Redesigning a minibinder for a TusA family sulfurtransferase

The binder in these trials covered a mostly helical surface on a TusA family sulfurtransferase from Actinomycetota. A proline-bearing loop and the helix after it offered a hydrophobic patch, while a second helical stretch presented a tryptophan among charged side chains.

The target sequence, possibly one domain of the protein: MCARSQRGDDAVPESQPAADQVLDCTGLQCPLPVIKTAQAIKTLSTGQVLELLATDPGVDPDMRAWTGRTGNDLVDIRKDGDVFHVLIRRVK

The starting binder, 86 residues long: MEKIIFKKYYRIIIRMTGGNDRYFEQVVEHMREMEMDEEEMKDVFEIIVEKYFKREEERGGISKEMLERAKKMFFEAFWEYYKRRQ

The predicted pose of the binder on its target:
């Protein structure tokens, strides 16, 4: 095992943009988090950020696909314990 | 050839719904509550279909060609079901 673990410098941003709205979809399974995100994003202004909370591990690929199809910006996906935190910026 | 696709399609449906025969109705109800248009609904539904059929491809039980056929069959069946429930 090569000890290049000092590449932590590449995983830099300790801060993330503050969300303008938080959507709690914990306990919901596919495709409910995606559906509810589509609703919530319409209430934001262009440039604002939604934070989606979810526990279904499928949310990671689902939100990558959804933002790609709709043109919204996927800012970050992180997992904290069993909860995924997905940050989405409305573009349109 | 179609029998193989149908068998894989049926297994995916069972896994996706967990035996919930109201699953698609619940999905449609939520989409209607959100006033989603047809294009938005198709976007969400294709994500669902791609996710479950990709799992079957990774298990090695279906080729990419068969996967695309199965996805199209499933999407068309669901969309016809949805339109009838309008």
């Amino acid at each position: 095992m090569c000890a290049r673990s000092q590449r932590g410098d590449d995983a830099v941003p300790e801060s993330q943009p503050a969300a303008d709205q938080v959507l709690d979809c914990t306990g919901l399974q596919c495709p409910l988090p995606v559906i509810k995100t589509a609703q919530a994003i319409k209430t934001l202004s262009t440039g604002q950020v939604l934070e989606l909370l979810a526990t279904d591990p499928g949310v990671d690929p689902d939100m990558r696909a959804w933002t790609g199809r709709t043109g919204n910006d996927l800012v970050d996906i992180r997992k904290d314990g069993d909860v995924f935190h997905v940050l989405i910026r409305r573009v349109k | 050839m179609e029998k193989i696709i149908f068998k894989k399609y049926y297994r995916i449906i069972i896994r996706m719904t967990g035996g919930n025969d109201r699953y698609f109705e619940q999905v449609v109800e939520h989409m209607r509550e959100m006033e989603m248009d047809e294009e938005e609904m198709k976007d969400v539904f294709e994500i669902i279909v791609e996710k479950y059929f990709k799992r079957e491809e990774e298990r090695g039980g279906i080729s990419k060609e068969m996967l695309e056929r199965a996805k199209k069959m499933f999407f068309e069946a669901f969309w016809e079901y949805y339109k009838r429930r309008q």

All structures and binding effects described here were computed, and none was measured.

In the starting model, the binder's second helix lay across target P31, L32 and I35. Its third helix set I47 against target A65 and W66 and formed salt bridges with target K42, D62 and R69. Each trial altered the best design so far, called the parent.

1. V27L, E33R, M34F and I47L were predicted to make the binder bind worse. In the parent, binder V27 had touched target P31, M34 had met target I35 and Q39, and I47 had sat among target D62, A65, W66 and R69. Reshaping these hydrophobic contacts may have spoiled the fit, but the variant could not be placed reliably.

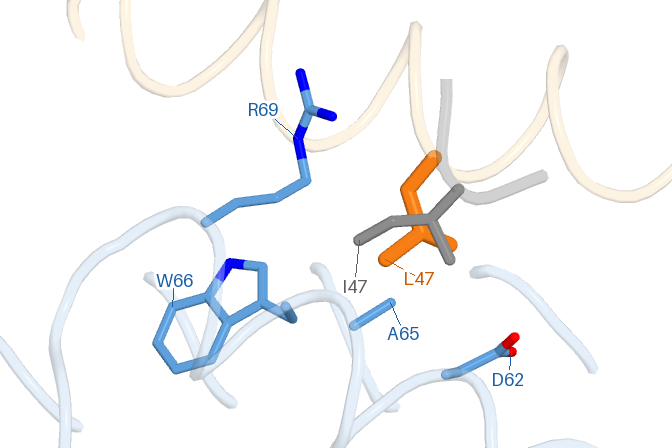
Binder I47L near target D62, A65, W66 and R69, with the old side chain gray, the new one orange and target residues blue. Only one of the repeated predictions is pictured each time, with dashes for its possible hydrogen bonds; a bond that most other predictions lack is treated as absent in the text.

2. Summed up in a word, the prediction for I14M, Y23F and M31L was neutral, so the parent stayed. Binder Y23 had hydrogen-bonded to the target C30 backbone, M31 had touched target I35, and I14 had no steady partner. Phenylalanine lacks tyrosine's hydroxyl, hinting that the bond was dispensable, although the new contacts were uncertain.

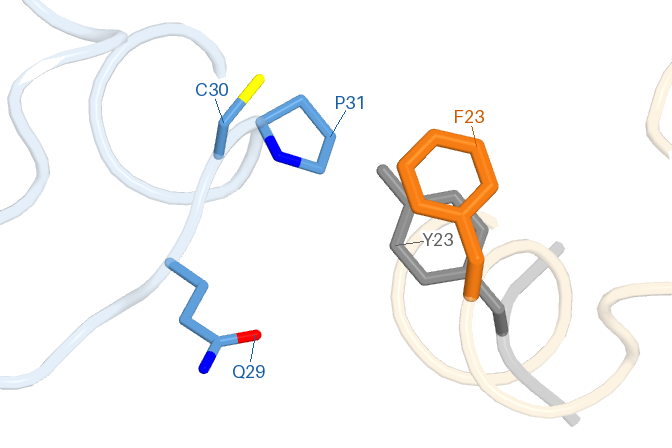
Binder Y23F beside target Q29, C30 and P31.

3. V27A, E35F, E46N and K51V left the modelled hold looser than the parent's. Binder E46 and K51 had formed salt bridges with target R69 and D62, respectively, which neutral replacements cannot do. With four changes and no dependable binding geometry, the cause remained open.

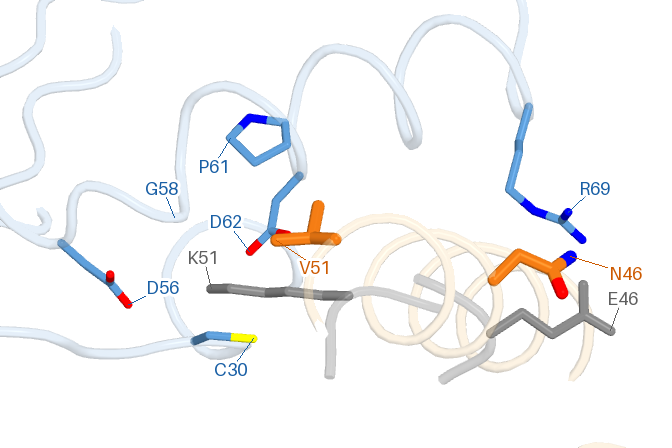
Binder K51V and E46N, overlaid on the parent's pose, near target C30, P61, D62 and R69.

4. With Y23F, V27W, E40A and D43N, the binder was expected to bind worse. Binder E40 and D43 lost the charges that had paired with target K42 and R69, and a bulky tryptophan replaced the valine beside target P31. Either could have hurt, but the model gave no trustworthy view of the contacts.

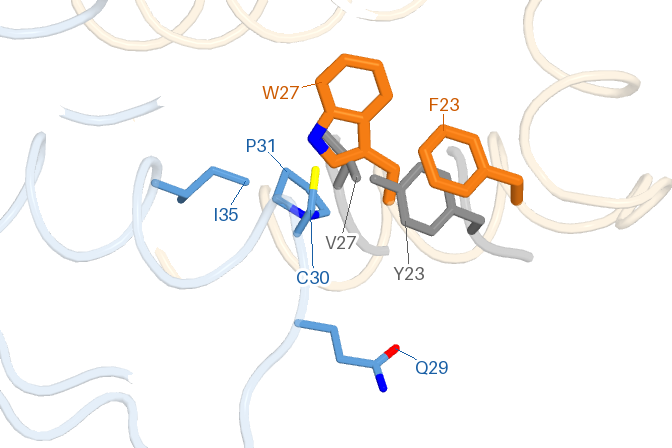
Binder V27W and Y23F with target Q29, C30, P31 and I35.

5. The one-word forecast for M31F was worse. This second-helix methionine had rested on target I35. A rigid ring may have fitted less easily than a flexible chain, though the variant's position was too uncertain to confirm that.

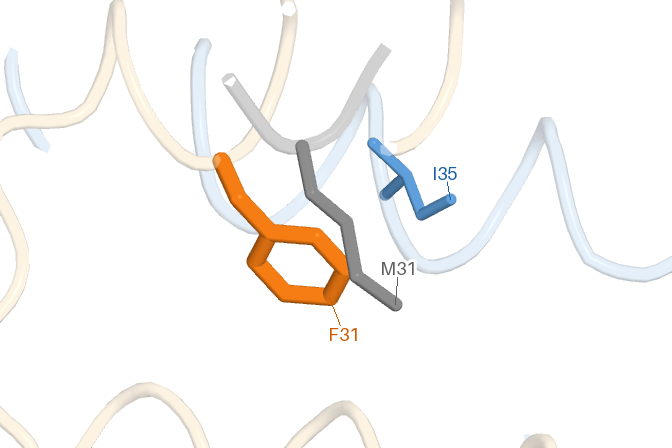
Binder M31F beside target I35.

6. E35K, E40A, D43N and E46K loosened the predicted hold. Binder E35 had grazed target K42, E40 had paired with it, and D43 and E46 had paired with target R69. No reliable pose emerged, but removing four acids and adding two lysines plausibly suited these positive residues poorly.

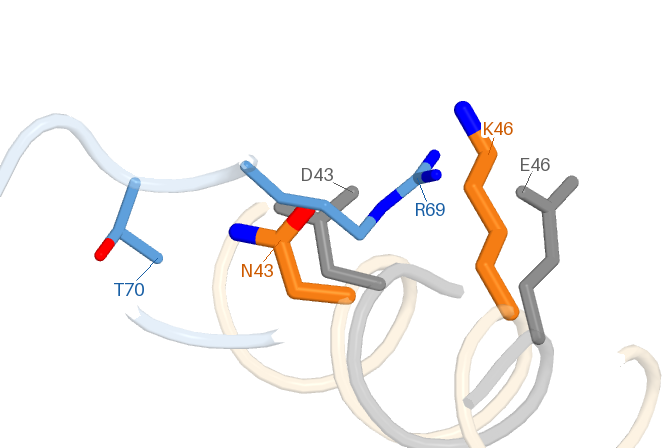
Binder D43N and E46K near target R69 and T70.

7. Y23S, E35D, I47L and I48L made computed binding worse. Binder Y23 and I48 had both leaned on target P31, with I47 against target A65 and W66. Losing the ring or shifting the side-chain branches could have disturbed that packing, though the new arrangement was unresolved.

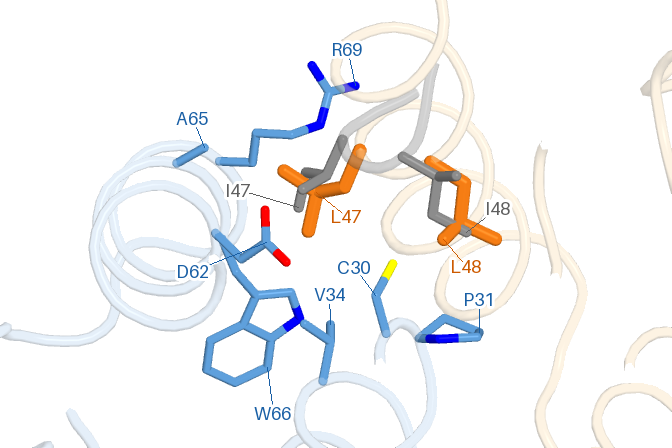
Binder I47L and I48L with target P31, V34, A65, W66 and nearby residues.

8. If I had to sum up the prediction for E33H and I47D in a word, it would be worse. Binder E33 had no lasting contact, whereas I47 had nestled beside target W66 and D62. An aspartate there would probably be costly to bury and repelled by that neighbouring acid, but no convincing pose was available to check.

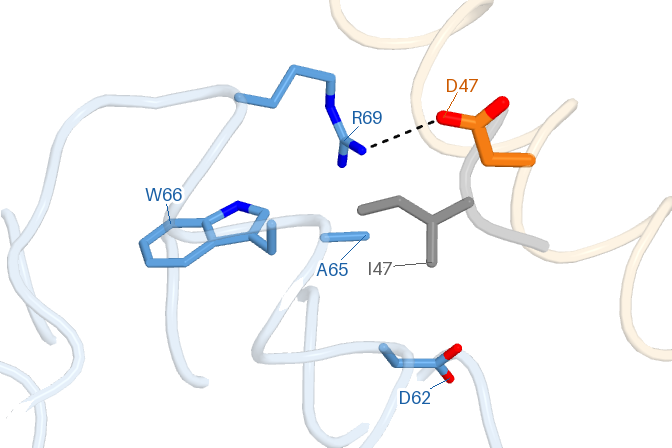
Binder I47D among target D62, A65, W66 and R69.

9. M31P, E33Y, E46R and I48V left the expected hold looser. Proline could have distorted the helix where binder M31 met target I35, and arginine replaced an acid paired with target R69. Valine also shortened the side chain facing target P31. These remained suspicions, since the variant's placement was unclear.

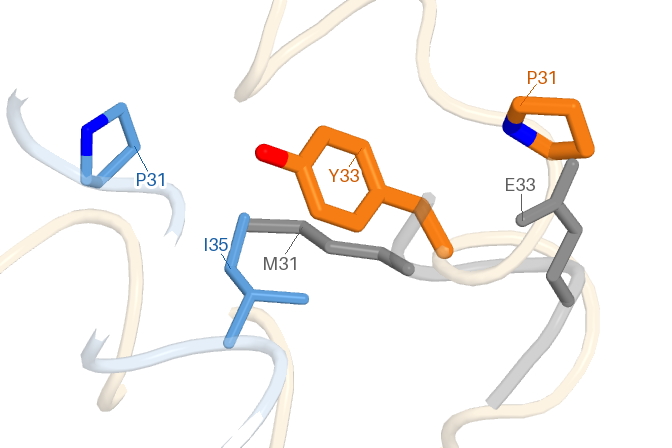
Binder E33Y and M31P, overlaid on the parent's pose, near target P31 and I35.

10. Y23K alone was predicted to weaken binding. The binder's tyrosine had covered target P31 and bonded to the target C30 backbone. Charged, flexible lysine may be a poor substitute for a ring against proline, although its own contacts could not be established.

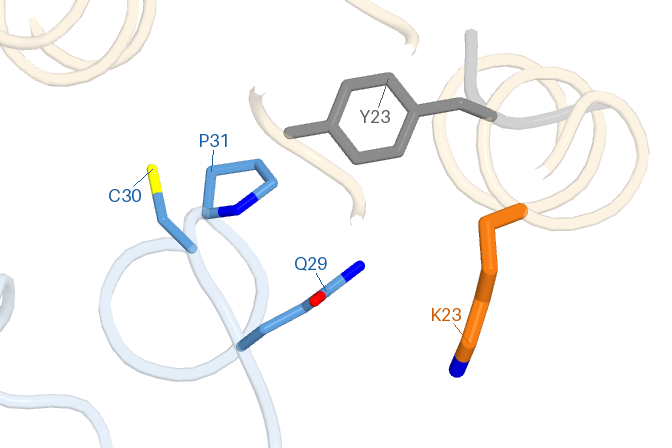
Binder Y23K, overlaid on the parent's pose, beside target Q29, C30 and P31.

11. In brief, the prediction for M36L and F46 in place of glutamate (E46F) was far better, and this variant became the parent. In a binder loop, M36 had only brushed target I35 and A38, whereas L36 settled against target A38 and Q39. Binder F46 gave up a salt bridge but still lay on target R69, whose flat charged group can suit an aromatic ring. The binder's E35 backbone also gained a hydrogen bond to target K42, while Y23 lost its bond to target C30. Improved packing was a plausible reason, though neither change was tested alone.

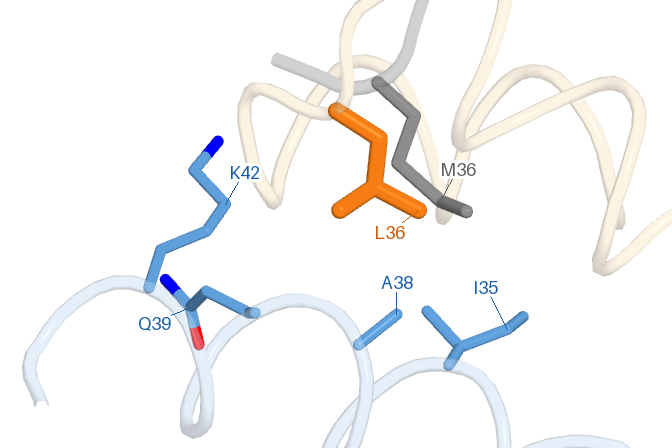
Binder M36L with target I35, A38, Q39 and K42.

12. M31W, M34F, K42Y and D43L left the modelled hold far looser. Binder M31 and M34 had shared target I35, binder K42 had grazed target R69, and D43 had paired with that arginine while touching target T70. Crowding and a lost salt bridge were possible causes, but the complex could not be modelled confidently.

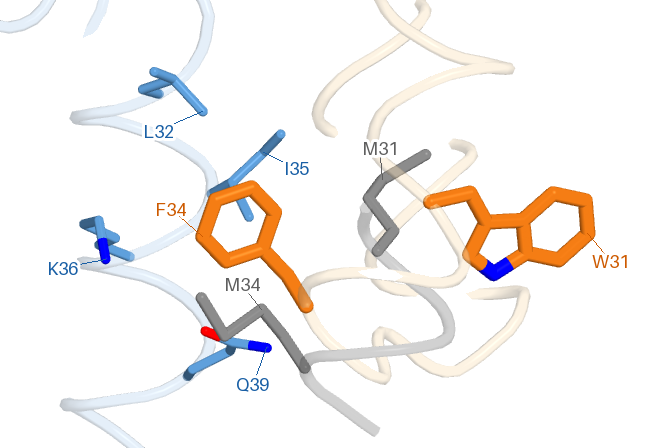
Binder M34F and M31W near target L32, I35, K36 and Q39.

13. M1Q, H30Q, I47V and K54R were predicted to make the binder bind better, and all were carried forward. Binder V47 kept target A65 and W66 but traded R69 for V34 and D62. Binder R54 reached target P61, where lysine had made no steady contact. Binder Q30 only skimmed target L32 and I35, and Q1 stayed unengaged. The new third-helix contacts may have outweighed binder K42 drawing close to the like-charged target R69.

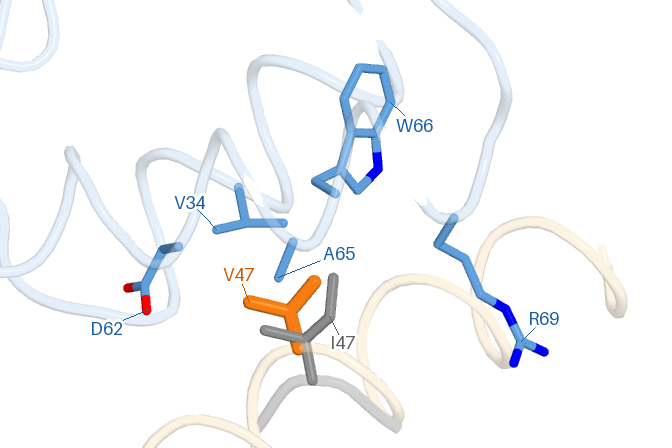
Binder I47V among target V34, D62, A65, W66 and R69.

14. Put shortly, the forecast for Y23W, D43E, F46Y and F75S was far worse. Binder positions 23 and 75 lost faint contacts with target P31 and R69, respectively, and binder V27 also left that proline. Binder E43 and Y46 kept their predecessors' partners. These modest losses did not fully explain the drop; serine in place of a fourth-helix phenylalanine may have weakened the fold.

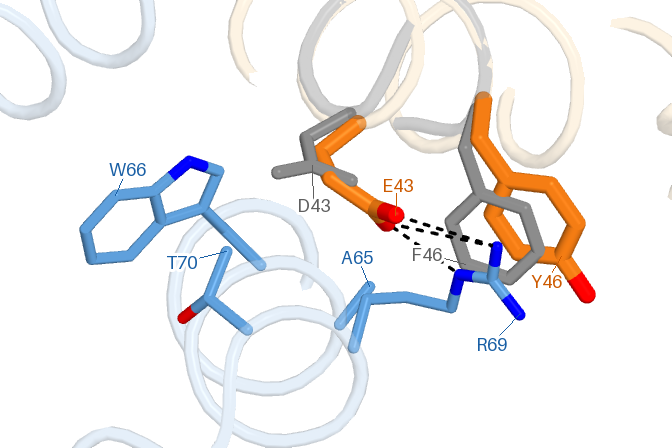
Binder D43E and F46Y with target A65, W66, R69 and T70.

15. M41V tightened the predicted hold and was kept. Neither side chain at this third-helix position steadily touched the target. Binder K42 no longer sat close to target R69, while binder V44 lost contact with target V34. The benefit was presumably indirect, perhaps a helix adjustment that eased charge repulsion.

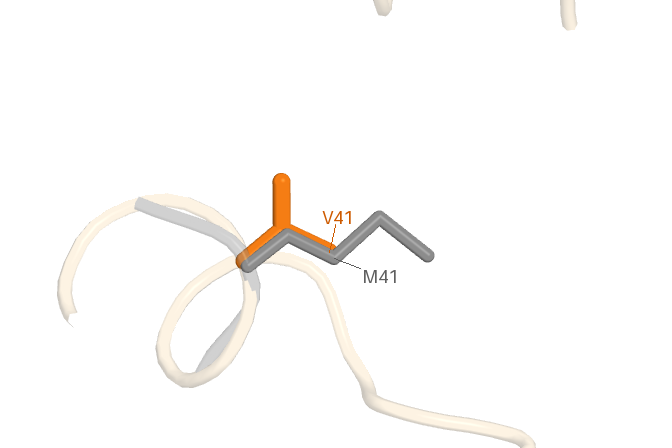
Binder M41V, with no target residue near enough to draw.

16. With Q26R, the binder was expected to bind about the same, and the parent stayed. Neither glutamine nor arginine engaged the target from this second-helix site. A salt bridge the parent had by then, between binder R54 and target D62, disappeared without evident cost.

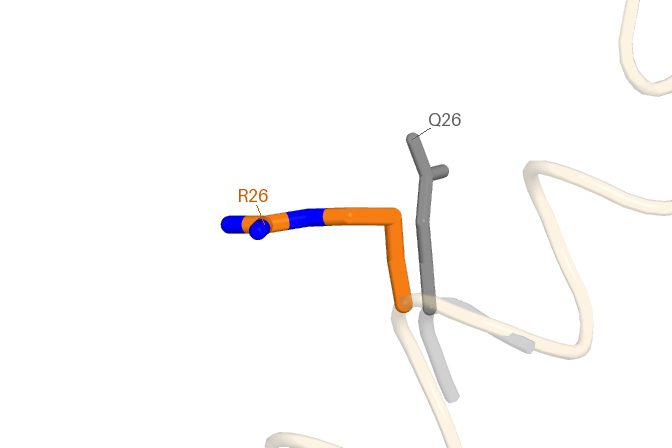
Binder Q26R, with no target residue within drawing range.

17. In a word, the prediction for Q26R, V27S and M34S was better, and all three entered the parent. Binder S27 retained valine's contact with target P31. Binder S34 let go of target I35 and K36 but stayed against Q39, adding a backbone hydrogen bond to it. Binder R26 still had no partner and had been neutral alone, which pointed to one or both serines.

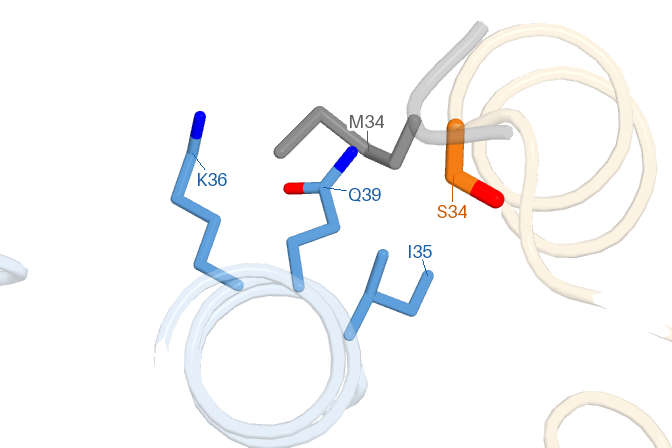
Binder M34S beside target I35, K36 and Q39.

18. F6R and M31L left the computed hold looser, and both were dropped. Binder L31 touched target I35 as methionine had, position 6 stayed off the interface, and binder V44 regained target V34. The contacts did not explain the loss. M31L had been part of a neutral set in trial 2, so arginine disturbing the first helix was one possibility.

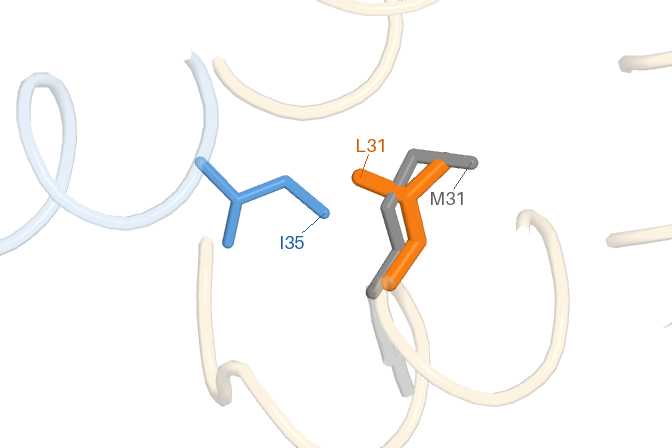
Binder M31L beside target I35.

The best design came from trial 17 and carried M1Q, Q26R, V27S, H30Q, M34S, M36L, M41V, E46F, I47V and K54R. It was predicted to bind far better than the start, with a confidently modelled interface.

Its sequence: QEKIIFKKYYRIIIRMTGGNDRYFERSVEQMRESELDEEEVKDVFFVIVEKYFRREEERGGISKEMLERAKKMFFEAFWEYYKRRQ

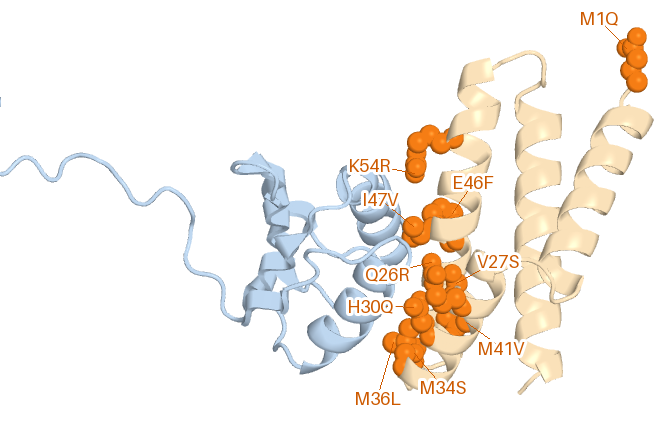
The whole final complex, with the target pale blue, the binder pale orange and side chains that differ from the start as orange spheres.

The predictions favored a hydrophobic centre of moderately sized side chains: binder M31 and V44 on target I35, I48 on target P31, and V47 against target V34, A65 and W66. The large gain came with the pairing of binder L36, on target A38 and Q39, and aromatic F46, on target R69. Along the second helix, polar residues sufficed, with binder S27, Q30 and S34 meeting target P31, L32 and Q39, respectively.

Around that centre, the favored design matched charges, with acidic binder E40 and D43 facing target K42 and R69, and basic K51 and R54 facing target D62. The predictions argued against phenylalanine at binder position 31 and lysine at 23, each tested alone. Less certainly, because the changes came in groups, they also discouraged aspartate or leucine at binder position 47, proline in the second helix, and removal of the acids at 40 and 43.